The starting design is a 93-residue minibinder that rests its second and third helices against a bacterial HTH marR-type domain-containing protein. All structures and outcomes here are computed, with no laboratory measurement behind any comparison.

Target sequence: MAHAVSVDPYVLDVLMRDLVAHDHRPSSFMLYLHLWRETHGRDCATVETSLAQIADATGFSKSAVQVALKHLEQRRLIATERAHRTATPVFRVLTPWRRR

Starting binder sequence: GVERLEAIERAGVAEMEELVRRAEESDDQEEKQEIAAEAYRVAGRHLEEFEDLVDRLVAEEDDEAMKERYYRMWARFFRQILALLFKVPALAQ

Computed backbone of the complex, before any changes:
Amino acid sequence: MAHAVSVDPYVLDVLMRDLVAHDHRPSSFMLYLHLWRETHGRDCATVETSLAQIADATGFSKSAVQVALKHLEQRRLIATERAHRTATPVFRVLTPWRRR
Amino acid sequence: GVERLEAIERAGVAEMEELVRRAEESDDQEEKQEIAAEAYRVAGRHLEEFEDLVDRLVAEEDDEAMKERYYRMWARFFRQILALLFKVPALAQ
């Protein structure tokens, strides 16, 4: 399967600077890209995945993934939902710069 | 400080460059895809190691100019790793 993923230029031109240079959290940017690939990159609105699965795919520790996900939520760059307390989380990658 | 970050940078860049070379030399598309997945994991490990050290150095540093230097090194390393990481998936096409 081809890996071609269309990324909004804002992500590379603005968000990368914001998260990496300003927030000093490249790990958060890498997680945003990972989740982008798993949602927008697959033409899906959401992805159901666990901390362990994200860690396995990205090479970050589970604790680093957890910290990065919290940072992304605080910045309103992702939304996380669960059907119930023990369900695998479902992530949506937000693009707040596209708001009306 | 700086010397420790530079050592991680050299090791991380070297490992990523080796993955790029392995992908370029492979004749097997499945192997290229496996190398691309490995490259993602290797990038994450080195980025986390670097970020953890930067956080520790900045937390103990009183000099604002020095904190800024650490952050500039971080941004530079991140750009280097990201550029190399994107090369490997392209080779797996």

Binder helix 2 supplies the polar contacts: E48 hydrogen-bonds to target S61, while E51 and D55 pair with target R25. On helix 3, binder F78 sits in a hydrophobic patch on the target's helices. Each mutant is compared with the reference, the best design so far, beginning with this one.

## Mutant 1: P89E

What does P89E do on binder helix 3?

Prediction: The mutant is about level with the reference. Proline has no consistent target contact, whereas glutamate forms a salt bridge with target R37. The new charge pair brings no net advantage, and the mutation is not kept.

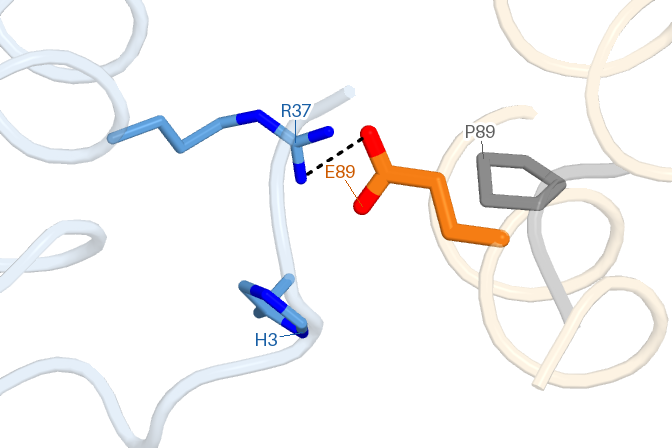
P89E near target H3 and R37, with the old side chain gray, the new one orange and target residues blue. Throughout, dashed lines are the polar contacts of just the one model drawn; the text goes by what most predictions agree on, which may be fewer bonds.

## Mutant 2: E48M

How does E48M on helix 2 affect the complex?

Prediction: It is predicted to destabilize the complex. Glutamate lies against target F60, S61 and A64 and hydrogen-bonds to both the backbone and side chain of S61. Methionine lacks the carboxylate for those bonds, a likely cost, although the mutant's placement is uncertain.

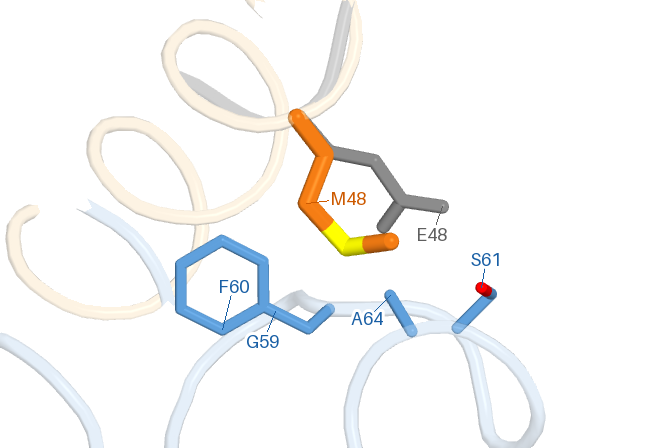
E48M overlaid on the reference pose, with target G59, F60, S61 and A64.

## Mutant 3: R41T

What happens with R41T, earlier on helix 2?

Prediction: The mutant comes out far behind, with no reliable binding position. Arginine reaches target D56 and G59, where a helix gives way to a loop. Short, neutral threonine probably loses that reach, along with any attraction to the acidic D56.

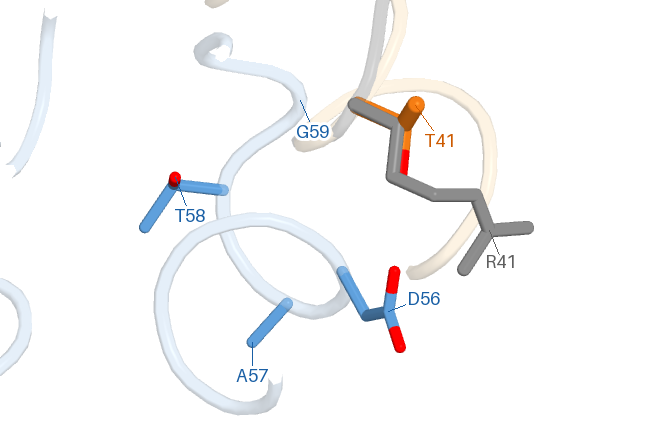
R41T beside target D56, A57, T58 and G59.

## Mutant 4: L82A

How does L82A on helix 3 fare?

Prediction: This is a much poorer predicted binder. Leucine only grazes target M16, F29, M30 and L33, and alanine's contacts cannot be assigned with confidence. Such light contact hardly explains so large a loss, though leucine may help seal the hydrophobic patch.

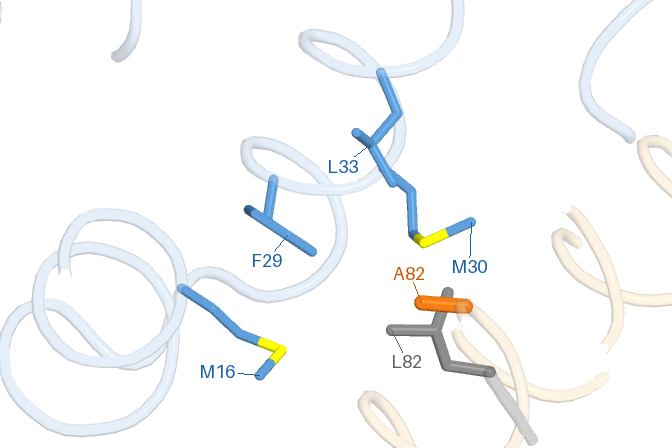
L82A with target M16, F29, M30 and L33.

## Mutant 5: R41Q

What follows from R41Q on helix 2?

Prediction: The mutant falls behind the reference, and how it docks is unclear. Glutamine is flexible and polar, but shorter than arginine and uncharged. Together with the threonine result, this suggests that length, positive charge or both matter beside target D56 and G59.

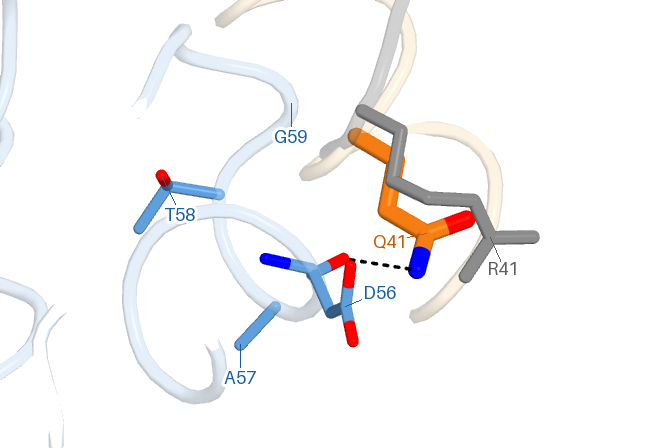
R41Q beside target D56, A57, T58 and G59.

## Mutant 6: E51F

How does the complex respond to E51F on helix 2?

Prediction: The mutation is expected to destabilize it. Glutamate makes a salt bridge with target R25 and hydrogen bonds to the backbone and side chain of target S27. A phenyl ring can make none of these, which may be why no dependable arrangement emerges.

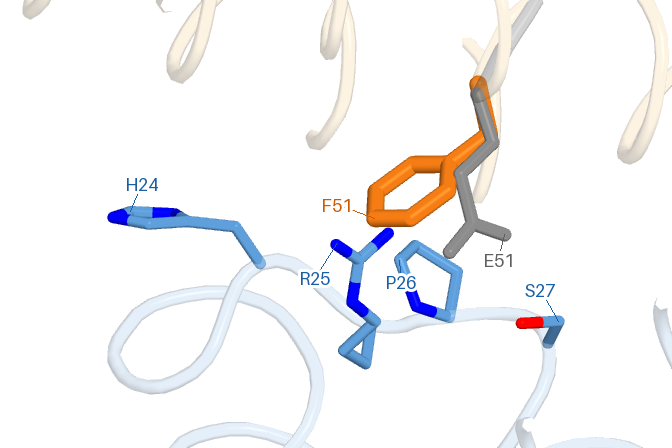
E51F overlaid on the reference pose, with target H24, R25, P26 and S27.

## Mutant 7: E51M

What does E51M do at the same position?

Prediction: It gives a poorer predicted binder, again of uncertain placement. Since flexible methionine and bulky phenylalanine both lose ground, the likely cause is the missing polar bonding to target R25 and S27.

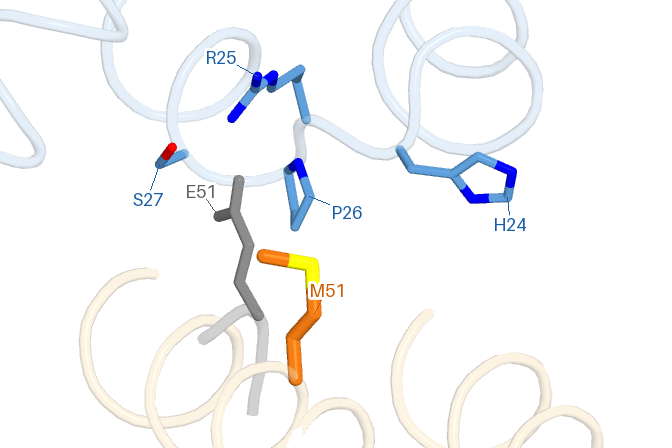
E51M with target H24, R25, P26 and S27.

## Mutant 8: E48Y

Where does E48Y on helix 2 leave the design?

Prediction: It ends up far behind the reference. The mutant's contacts are unresolved, but tyrosine's hydroxyl probably cannot reproduce glutamate's bonds to target S61, and its ring may crowd that loop.

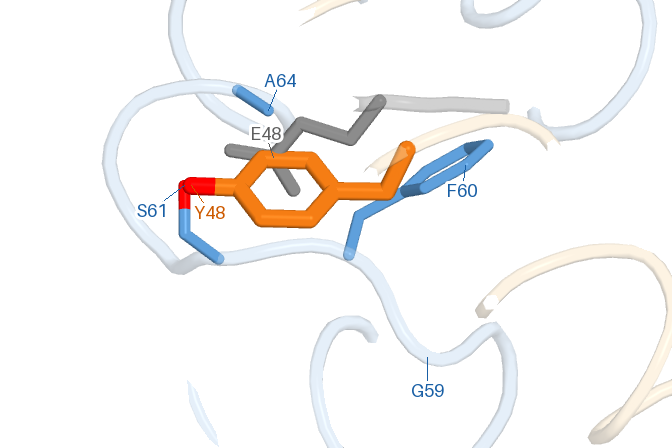
E48Y with target G59, F60, S61 and A64.

## Mutant 9: Y71N

What is the effect of Y71N on helix 3?

Prediction: It is predicted to destabilize the complex greatly. Tyrosine rests against H24 in a target loop. The much smaller asparagine may be unable to cover that histidine, though there is no trustworthy pose to confirm this.

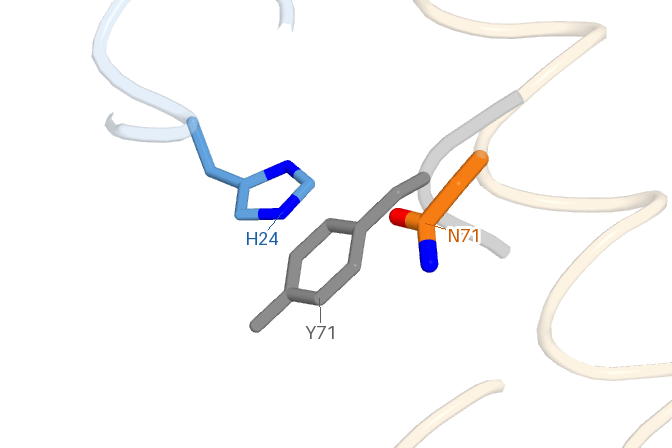
Y71N next to target H24.

## Mutant 10: D55M

How does D55M on helix 2 compare?

Prediction: Predicted binding is essentially unchanged, and the reference stays. The salt bridge to target R25 disappears and methionine finds no lasting partner. Elsewhere, binder W74 and L91 gain contact with target H24 and R37, respectively. These gains may compensate, or binder E51 may be partner enough for R25.

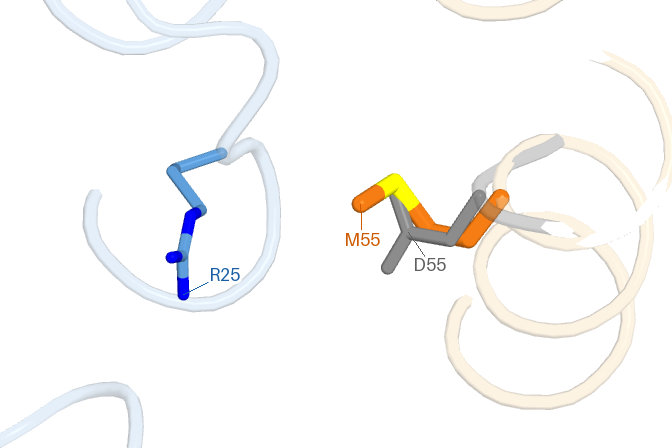
D55M next to target R25.

## Mutant 11: P89A

What happens with P89A on helix 3?

Prediction: The mutant comes out ahead and becomes the reference. Neither residue consistently touches the target, but binder F86 now meets target L33. Alanine may let the helix settle more regularly. Glutamate also removes the proline without a gain, so alanine's small, neutral side chain may matter too.

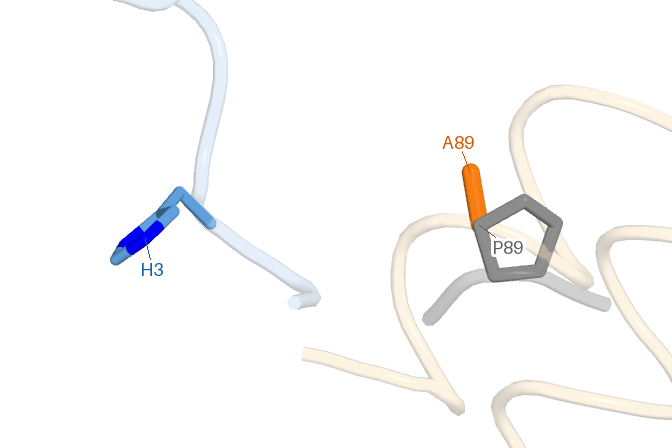
P89A with target H3.

## Mutant 12: Y40W

With A89 in place, what does Y40W on helix 2 do?

Prediction: It is predicted to stabilize the complex greatly and is carried forward. Tyrosine contacts target M30 and R37; tryptophan keeps both and adds L33 and H34. Its broader ring system seems to cover this helical face more fully. Binder E51 also recovers the bond to the target S27 backbone seen in the starting design.

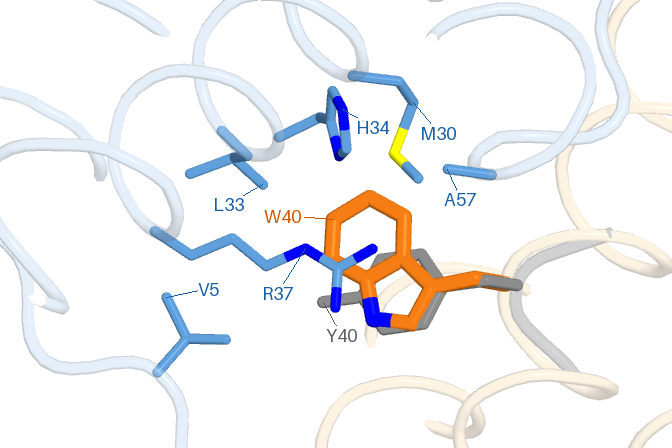
Y40W among target V5, M30, L33, H34, R37 and A57.

## Mutant 13: W40Q

How does W40Q fare against this reference?

Prediction: It is a poorer predicted binder, so W40 stays. Glutamine touches target T58 and hydrogen-bonds to its backbone, but gives up M30, L33, H34 and R37. Binder R41 also loses target D56, and binder F86 loses target L33. The polar bond apparently cannot repay the lost packing.

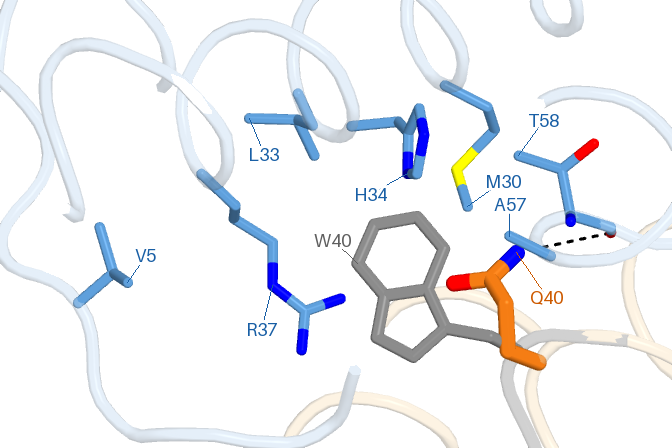
W40Q with target residues including M30, L33, H34, R37 and T58.

## Mutant 14: F78H

What does F78H change on helix 3?

Prediction: The mutant comes out behind. Both rings touch target M16, V20, P26, F29 and M30, so the likely penalty is burying polar histidine among nonpolar groups. Binder E51 also stops packing against target R25. New contacts, a backbone hydrogen bond from binder G44 to target T58 and binder L82 against target M30, do not make up the difference.

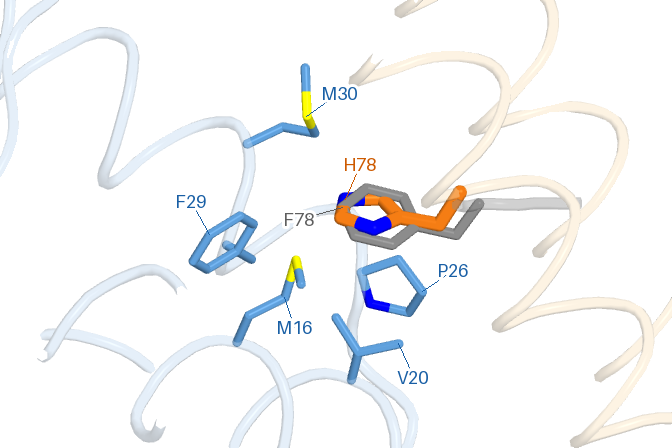
F78H among target M16, V20, P26, F29 and M30.

## Mutant 15: F86M

How does F86M on helix 3 affect the design?

Prediction: The two designs roughly tie, and F86 is retained. Phenylalanine lies against target V5, L12 and L33, whereas methionine meets A4. Binder E51 loses its bond to the target S27 backbone as well. The contacts do not explain why these losses cost so little.

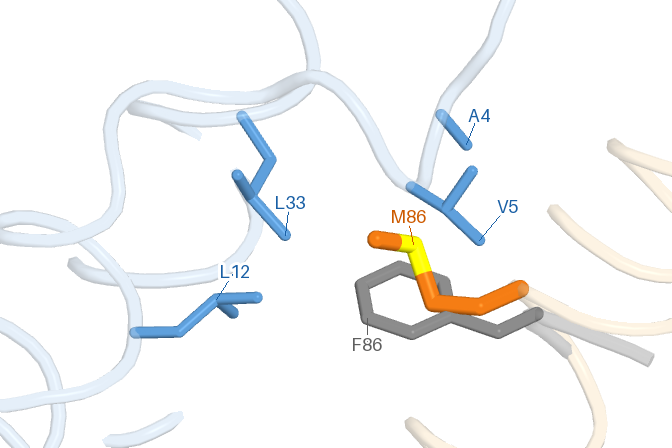
F86M with target A4, V5, L12 and L33.

## Mutant 16: W74Q

What follows from W74Q on helix 3?

Prediction: The mutant is a better predicted binder and takes over as the reference. Tryptophan leans on target H24 and P26. Glutamine keeps the P26 contact and hydrogen-bonds to the H24 backbone, while binder E51 also comes to touch P26. An amide probably suits this loop's available backbone better than a bulky ring does.

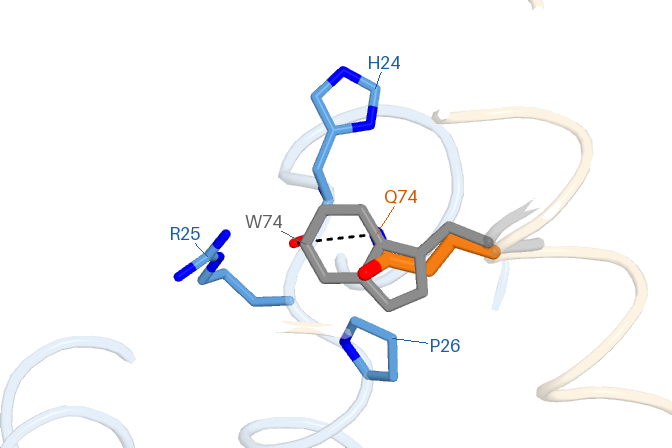
W74Q beside target H24, R25 and P26.

## Mutant 17: F86D

Where does F86D on helix 3 leave the complex?

Prediction: Its predicted stability is about the same, and the mutation is not kept. Packing against target V5, L12 and L33 gives way to hydrogen bonds with the backbone of target M1 through A4, plus contact with M1 and H3. Binder W40, L82 and A89 pick up target V5, M1 and H3, respectively. Holding a potentially flexible chain end may merely offset the lost hydrophobic contact.

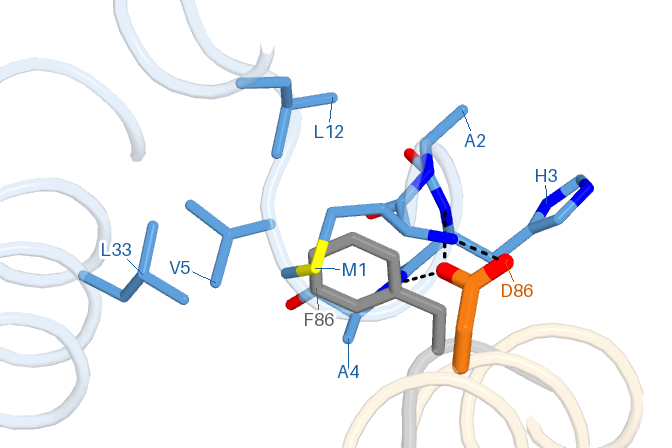
F86D with target M1 through V5, L12 and L33.

## The resulting design

The best design overall combines P89A, Y40W and W74Q. It comes out far ahead of the start in the prediction, with a confidently modelled interface.

Final binder sequence: GVERLEAIERAGVAEMEELVRRAEESDDQEEKQEIAAEAWRVAGRHLEEFEDLVDRLVAEEDDEAMKERYYRMQARFFRQILALLFKVAALAQ

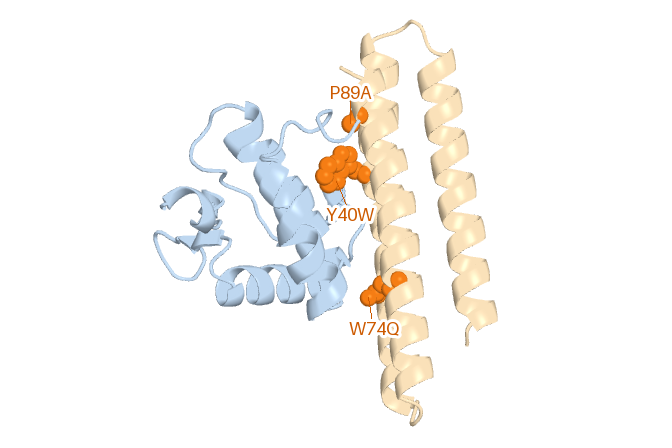
The whole final complex, with the target pale blue, the binder pale orange and side chains that differ from the start as orange spheres.

## What this target wants

The predictions favor large hydrophobic side chains against the target's helices: tryptophan at binder position 40 over target M30, L33, H34 and R37, phenylalanine at 78 in the nonpolar patch, and leucine at 82 beside it.

Around the target's loops, they favor specific partners. Binder E48 and E51 supply carboxylates for target S61 and for R25 and S27, and binder R41 offers a long, positive side chain near target D56. Target H24 is best served by an aromatic ring at binder position 71 and an amide at 74. Alanine is preferred at binder position 89, probably for an indirect reason, while 55 and 86 tolerate the replacements tried.

The predictions argue against hydrophobic or aromatic replacements at binder positions 48 and 51, shorter side chains at 41, 71 and 82, and more polar ones at 40 and 78. An added hydrogen bond or salt bridge is not enough on its own and should be weighed against the packing it displaces.